Changing a minibinder against an archaeal tRNA methyltransferase

The target is the archaeal tRNA(Phe) 7-((3-amino-3-carboxypropyl)-4-demethylwyosine(37)-N(4))-methyltransferase.

Target sequence: MSFLNEKKQFLAKPDKSSAGETDKAILPLIKAINLLENYYTTSSCAGRIILIKEKGKKQKAAFLFRSHETVNFNKIKNALENTVKKTNETIYFKHEPAILHVSCSSIVKAQELVNVARECGWKKSGIIASKNKMIVELVSVEQLATPVAINSKIIITETYLKILVSEANNKLLLTRKKIKRLENLIKNK

Starting binder sequence: DDDNEFEAEVRDGYVYVKDPDGEWELFGYFDGDQFSEDQILDRLFYFYTNKYNYENVSFILRFR

In silico complex, binder last:
């Protein structure tokens, strides 16, 4: 099957996302990439701020809070305080970067996209498949992950949580800027 | 809070998750030589929980 036919078939699939908030911040970039003949996007996320409880192996997770937008300190504090007494498991506060997977028509086109993305600050981007499919993973970089509660106890001060929330919001906003920079560069090609 | 356990399969590098209707939805492609099972699962968690708003998620991941 030709690349163009694969692209058409993949992009014709209906969107089954449940939240209606799927990646509004990354959607213009996705559209810009999909207009390019030699590329189509597959999986994507615009980055997020989460409060999460991870059990045992990484095969299970329970979200206490999840946002694709900047968050209010009191909302995070309340979510943490309301749940910390109900579990002895470790609770993490995280900002996760934007990640985008792109299918490419050739290794040359895959490398071109990686180069463009890295120029726009997506510096952990690379080719992740090159045998049968040419897949690029674009990663915006901004990460924050730290435990905030262990054994039913909040292990950080309120002042430190304020700092974590502020840093996560700054990282999310920087991620948004990098998404827009890449969109603009893609549209100018 | 309910636990949602999803069937996931890796077929020739393609990663699928079975939806409630029994249809397999594609969530990525990974070279088996370059990505460990843990790395594939990390990406699957990230993309799946971004697309769907479940509070509790686990996967049974199988290689076919």
């Amino acid at each position: 099957m030709s690349f163009l036919n694969e692209k058409k078939q993949f992009l014709a699939k209906p969107d089954k996302s449940s939240a209606g908030e799927t990646d509004k911040a990354i959607l213009p970039l996705i559209k810009a990439i999909n207009l390019l003949e030699n590329y189509y996007t597959t999986s994507s996320c615009a980055g997020r701020i989460i409060l999460i409880k991870e059990k045992g192996k990484k095969q299970k997770a329970a979200f206490l809070f999840r946002s694709h937008e900047t968050v209010n300190f009191n909302k995070i504090k309340n979510a943490l305080e309301n749940t910390v007494k109900k579990t002895n498991e470790t609770i993490y506060f995280k900002h996760e970067p934007a990640i985008l997977h792109v299918s490419c028509s050739s290794i040359v086109k895959a490398q071109e996209l990686v180069n463009v993305a890295r120029e726009c600050g997506w510096k952990k981007s690379g080719i992740i498949a090159s045998k049968n499919k040419m897949i690029v993973e674009l990663v915006s970089v901004e990460q924050l992950a730290t435990p905030v509660a262990i054994n039913s106890k909040i292990i950080i001060t309120e002042t430190y949580l304020k700092i974590l929330v502020s840093e996560a919001n700054n990282k999310l906003l920087l991620t948004r800027k990098k998404i827009k920079r890449l969109e603009n560069l893609i549209k100018n090609k | 809070d309910d636990d949602n356990e999803f069937e996931a399969e890796v077929r020739d590098g393609y990663v699928y998750v079975k939806d409630p209707d029994g249809e397999w939805e594609l969530f990525g492609y990974f070279d088996g030589d370059q990505f460990s099972e843990d790395q594939i699962l990390d990406r699957l968690f990230y993309f799946y929980t971004n697309k769907y708003n479940y509070e509790n998620v686990s996967f049974i991941l199988r290689f076919r």

All structures and binding effects described here come from prediction rather than measurement.

Problem: What happens when the binder's helix takes two changes, Thr49 to Ser and Asn50 to Asp?

Solution: Predicted binding is weaker. Ser49 keeps threonine's contacts with target Arg48, Phe63 and Arg66. Asp50 gains a salt bridge to target Arg48, but loses contact with target Ser44 and Cys45 and sits near the target's negative Asp23. Repulsion may contribute, though neither change is tested alone.

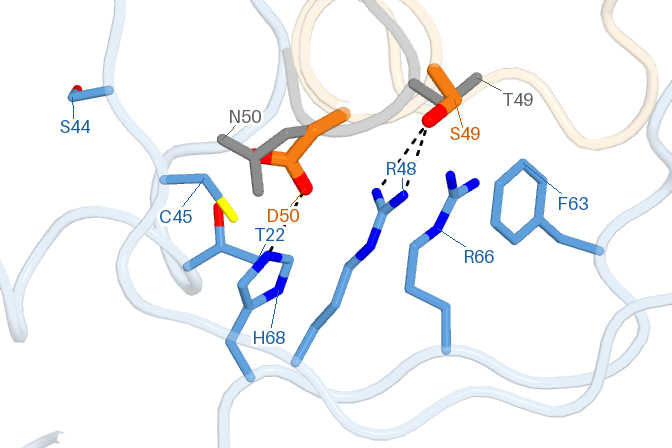
Thr49 to Ser and Asn50 to Asp near target Asp23, Arg48 and His68, with old side chains gray, new ones orange and target residues blue. Only one of the repeated predictions is pictured each time, with dashes for its possible hydrogen bonds; only those that persist from model to model count as bonds in the text.

Problem: How does the binder fare with Asp33 to Ala in a loop and Lys51 to Glu in the helix?

Solution: Predicted binding is far weaker, and the model cannot place the binder reliably. Alanine cannot make Asp33's salt bridge to target Lys131, and glutamate reverses the charge of a residue that lay against target Ser17. Either could be responsible.

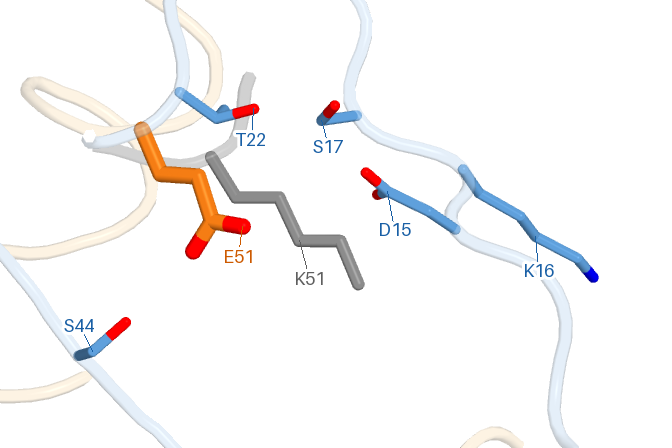
Lys51 to Glu, laid onto the earlier design's pose, near target Asp15, Lys16 and Ser17.

Problem: What does Asp3 to Glu do in the binder's first strand?

Solution: Predicted binding is about the same, so Asp3 stays. Both acids lie against target Lys60 and form a salt bridge with it, and the extra length seems to add nothing.

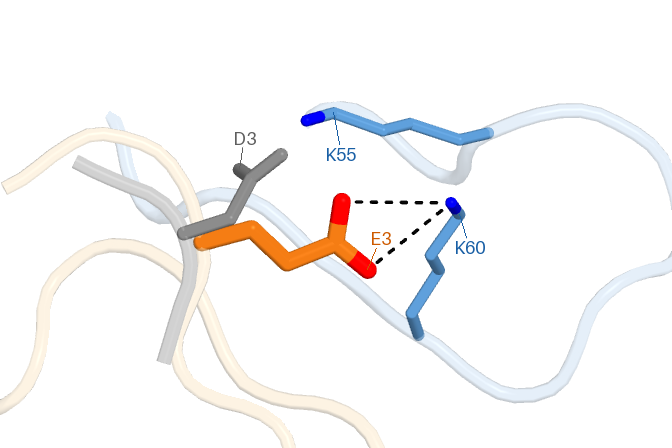
Asp3 to Glu beside target Lys55 and Lys60.

Problem: What follows from Phe30 to Met in a binder loop?

Solution: The change is computed to be unfavorable. The phenyl ring rests on target His101 and Ile128, whereas methionine only grazes His101. A broad, rigid ring probably covers this patch better than a flexible chain.

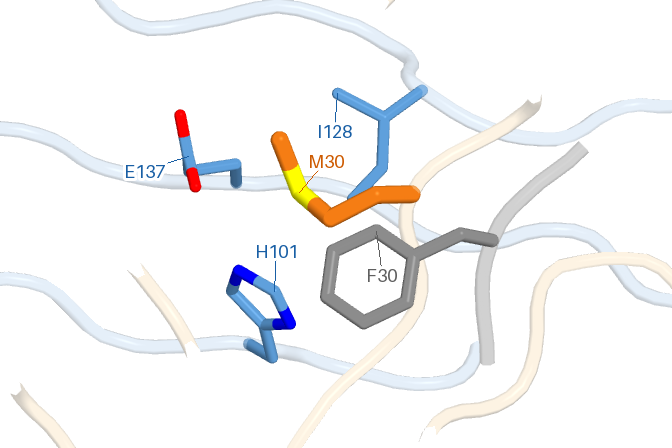
Phe30 to Met near target His101, Ile128 and Glu137.

Problem: What if the binder combines Asp3 to Glu with Thr49 to Ile?

Solution: The pair is computed to be unfavorable. Glu3 keeps its salt bridge and made little difference alone, which points to Ile49. Isoleucine adds packing against target Ala61, but has no hydroxyl to hydrogen bond with target Arg48, a likely cost.

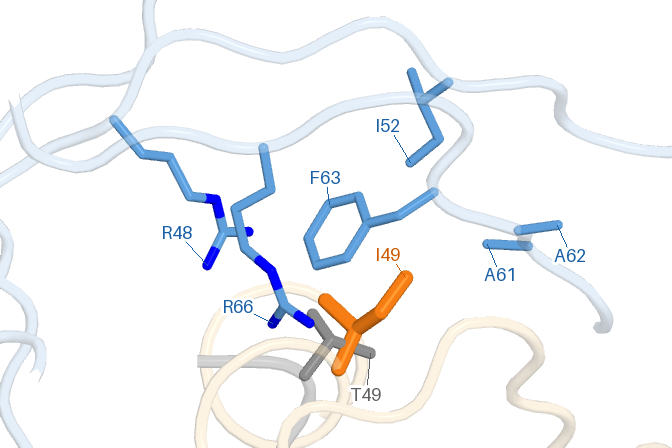
Thr49 to Ile among target Arg48, Ala61, Phe63 and Arg66.

Problem: How does Asp31 to Asn, in a binder loop, affect the design?

Solution: Predicted binding weakens. Aspartate sits against target Ala129 and hydrogen bonds to the backbone of target Ser130. Asparagine does neither and only brushes target Ile128. The charged carboxylate may be the better hydrogen bond acceptor here.

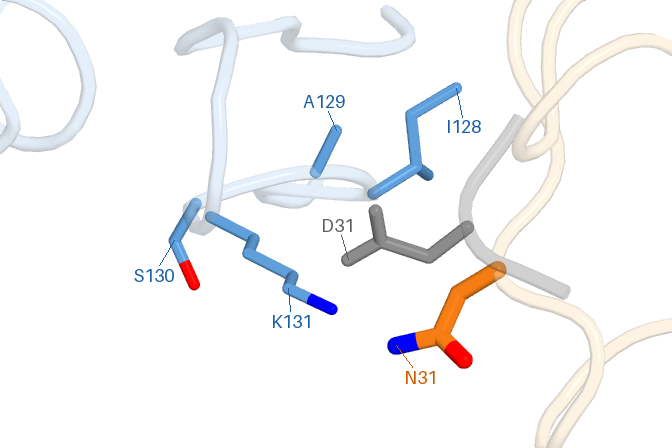
Asp31 to Asn beside target Ile128, Ala129, Ser130 and Lys131.

Problem: What is the effect of the binder loop change Phe35 to Met?

Solution: Predicted binding hardly moves, and Phe35 is retained. Both side chains pack against target Ile128, suggesting that this position, unlike position 30, can do without a ring.

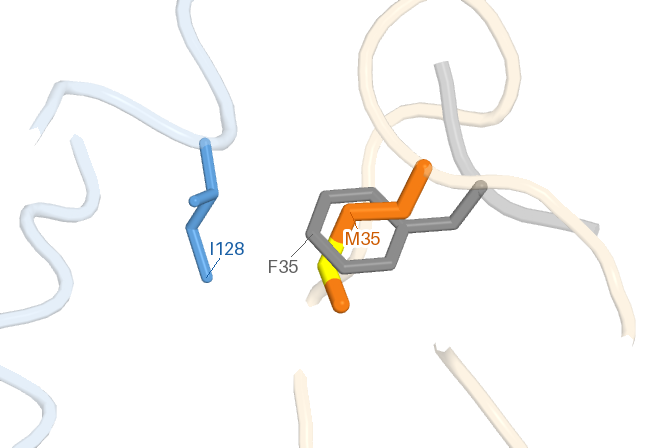
Phe35 to Met next to target Ile128.

Problem: What comes of Asn50 to Ser in the binder's helix?

Solution: The change is computed to be roughly neutral and is not adopted. Serine still touches target Cys45 but gives up hydrogen bonds to target His68 and the Ser44 backbone. Those bonds may be worth little, or a new one from binder Tyr52 to the target's Lys16 backbone may compensate.

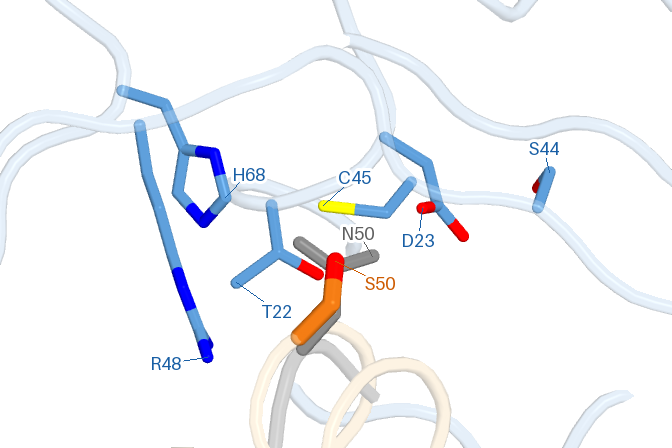
Asn50 to Ser near target Ser44, Cys45 and His68.

Problem: How does the binder respond to Leu41 to Arg in the helix plus Tyr54 to Met in the following loop?

Solution: The pair is computed to be strongly unfavorable, and no dependable pose emerges. Leu41 only skimmed target Gln59, and Tyr54 bonded to target Arg66 through its backbone, so the old contacts do not explain the result.

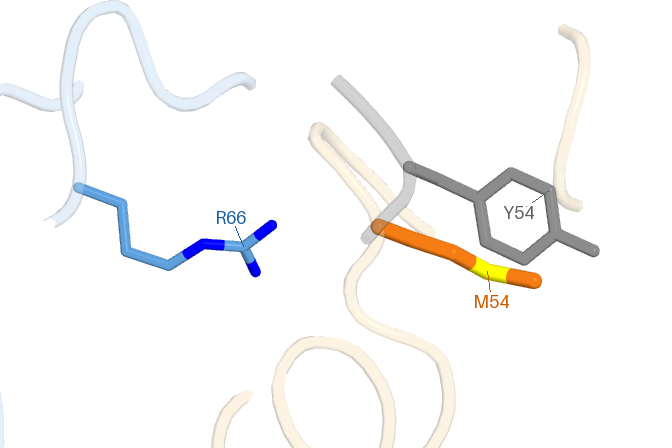
Tyr54 to Met beside target Arg66.

Problem: What does Phe47 to Asn do in the binder's helix?

Solution: Predicted binding is much weaker. The ring packs against target Ser43, Ser44, Ile99 and His101, while asparagine offers only a hydrogen bond to Ser43. A small polar group probably cannot replace that much buried surface.

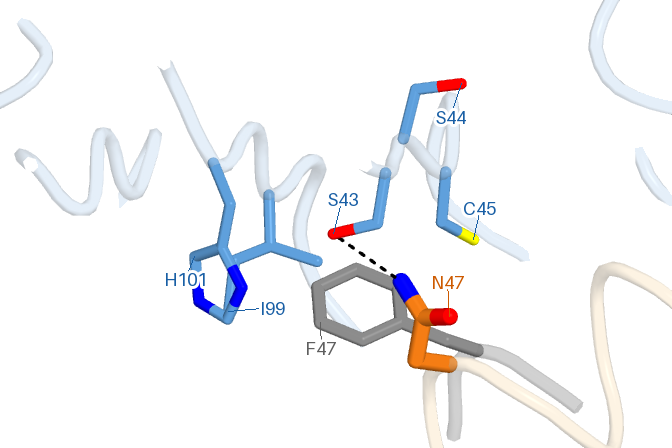
Phe47 to Asn among target Ser43, Ser44, Ile99 and His101.

Problem: What happens with Lys51 to Thr at the end of the binder's helix?

Solution: This is computed to be highly unfavorable, leaving the binder's placement uncertain. Lys51 lay along target Ser17 and made a backbone hydrogen bond with target Ser18. Since the variant carrying Glu51 also lost its pose, lysine's reach or positive charge may matter here.

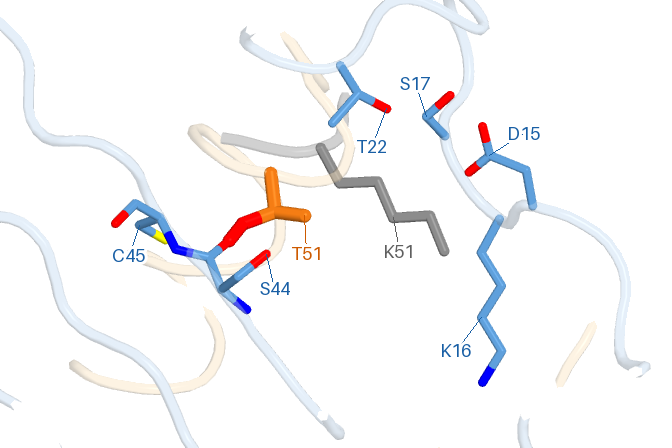
Lys51 to Thr near target Asp15, Lys16 and Ser17.

Problem: What is the result of Tyr29 to Gln in the binder's third strand?

Solution: Predicted binding is stronger, making this the best design so far. Tyrosine packed against target Ala129, Lys133 and Ile135. Glutamine keeps the Ala129 contact and hydrogen bonds to the Lys133 backbone, while binder Asp31 gains a bond to target Ser130. A slimmer polar side chain may suit this loop's exposed backbone. Later rounds carry Gln29.

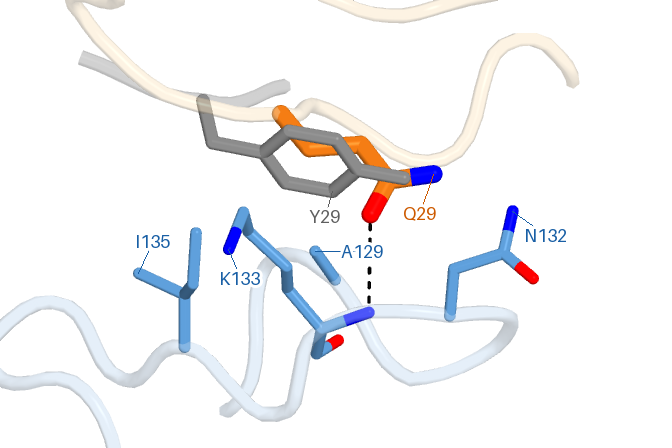
Tyr29 to Gln beside target Ala129, Asn132, Lys133 and Ile135.

Problem: What about Asn56 to Ala in the binder's fourth strand?

Solution: The change is computed to be unfavorable. Asparagine makes only glancing contact with target Ala61 and Ala62, while alanine packs against Ala62. These contacts give no clear reason for the loss.

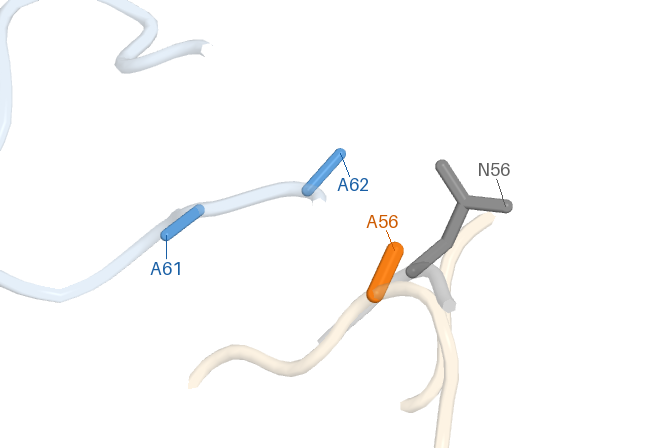
Asn56 to Ala beside target Ala61 and Ala62.

Problem: What do the binder strand changes Asp3 to Thr and Phe27 to Ile do together?

Solution: Predicted binding falls sharply. Thr3 touches target Lys60 but cannot form the salt bridge. Phe27 lightly touched target Ser43 and His101, whereas Ile27 bonds to Ser43 through its backbone. Binder Gln29 also loses its new hydrogen bond. The cost cannot be assigned to one change.

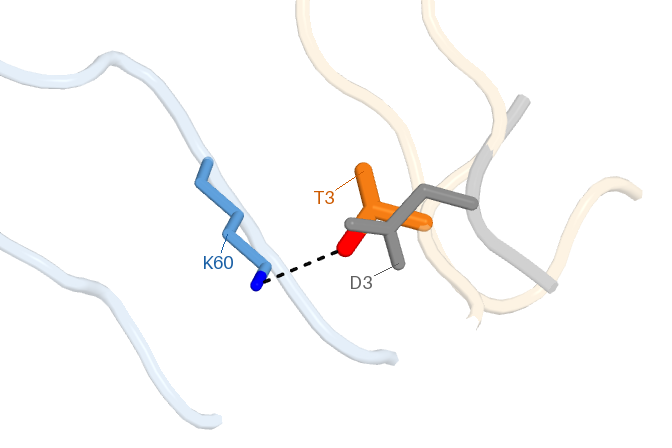
Asp3 to Thr next to target Lys60.

Problem: How does Arg43 to Lys in the binder's helix turn out?

Solution: It is computed to be strongly unfavorable. Both residues form a salt bridge with target Glu137, so the contacts leave the loss unexplained. Arginine's flat guanidinium group may pair with the acid in a geometry that lysine cannot match.

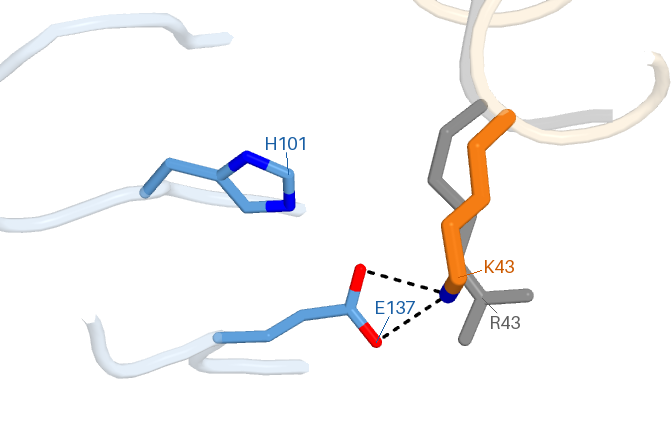
Arg43 to Lys near target His101 and Glu137.

Problem: What follows from Tyr52 to His in the loop after the binder's helix?

Solution: Predicted binding is far weaker. Tyrosine rests on target Ser18, while histidine hydrogen bonds to it and packs against target Ser17. Farther away, binder Gln29 loses its bond to target Lys133. The larger ring may seat the binder better, though the local contacts alone do not show why.

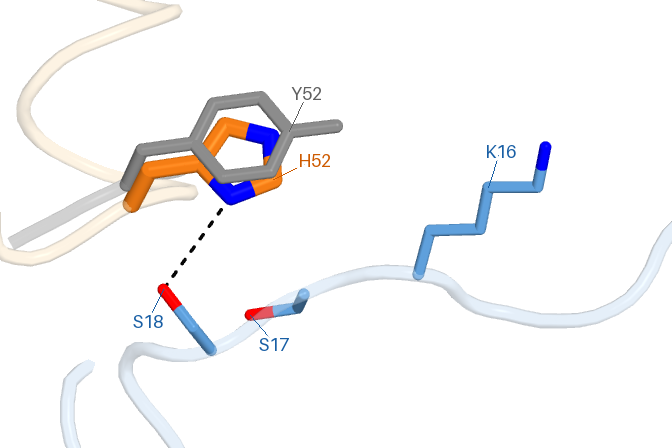
Tyr52 to His beside target Lys16, Ser17 and Ser18.

Problem: What if that binder loop takes Tyr52 to Glu and Asn53 to Glu?

Solution: The combination is computed to be very unfavorable. Both old residues contacted target Ser18. Now Glu52 only grazes target Arg66, and Glu53 has no lasting partner. Losing hold of the target's Ser18 loop is a plausible cause, with neither change isolated.

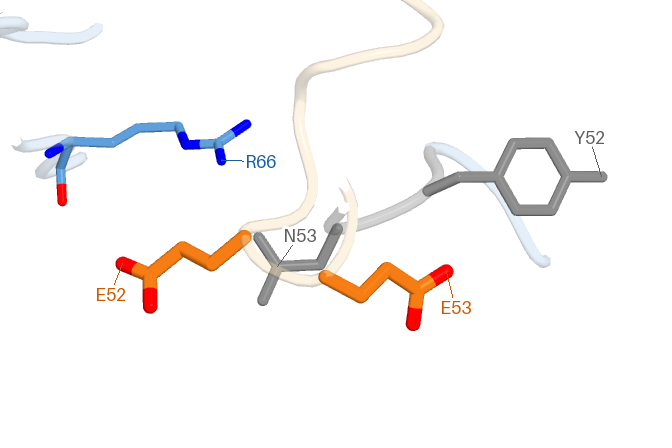
Tyr52 to Glu and Asn53 to Glu near target Arg66, with the old binder laid onto the new pose.

Problem: How does the binder do with Thr49 to Ser in the helix and Glu55 to Lys in the following loop?

Solution: The pair is computed to be favorable and is kept. Ser49 preserves the contacts with target Arg48, Phe63 and Arg66, and Lys55 keeps the backbone hydrogen bond with target Phe63. Elsewhere, binder Phe27 settles against target His101, and binder Phe45 against target Gln59. The unchanged local contacts do not explain the gain, and neither change can take the credit alone.

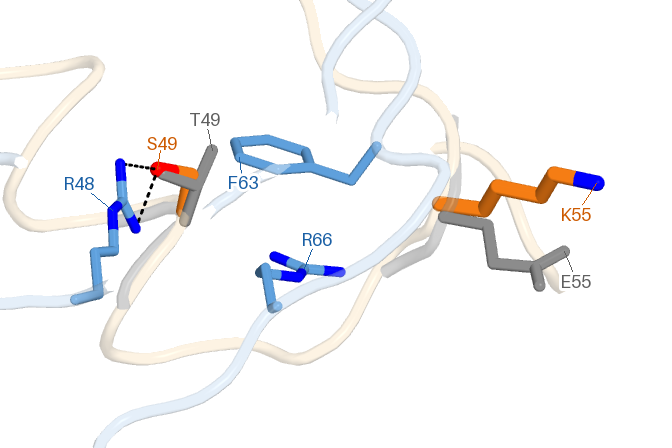
Thr49 to Ser and Glu55 to Lys near target Arg48, Phe63 and Arg66.

The best design overall carries Tyr29 to Gln, Thr49 to Ser and Glu55 to Lys. Its predicted binding is far stronger than the starting design's, and its interface is modelled with confidence.

Final binder sequence: DDDNEFEAEVRDGYVYVKDPDGEWELFGQFDGDQFSEDQILDRLFYFYSNKYNYKNVSFILRFR

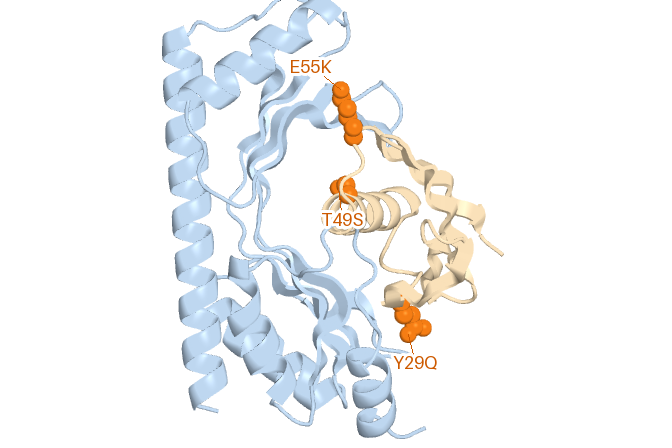
The final complex, with the target pale blue, the binder pale orange and side chains that differ from the start as orange spheres.

For this target, the predictions favor a binder helix with Phe47 covering target Ile99 and His101, Arg43 paired with target Glu137, and a small hydroxyl side chain at position 49 for target Arg48. Binder Phe45 and Tyr46 also pack broadly, and the fourth strand pairs with the target's backbone at Gln59 and Ala61, though those contacts are not directly tested.

On one side, the predictions favor binder Lys51 and Tyr52 against the target's Ser17 and Ser18. On the other, they favor an aromatic ring at binder position 30 for target Ile128, with Gln29 and Asp31 hydrogen bonding to the target loop from Ser130 to Lys133. Binder position 3 accepts either acid, position 35 accepts methionine and position 50 accepts serine.

The predictions argue against a small polar residue at binder position 47, a shorter side chain at 51, alanine at 56 and, more tentatively, isoleucine at 49 or acids at 50 through 53. Even swaps that look mild, such as Arg43 to Lys, Asp31 to Asn and Tyr52 to His, are computed to weaken binding.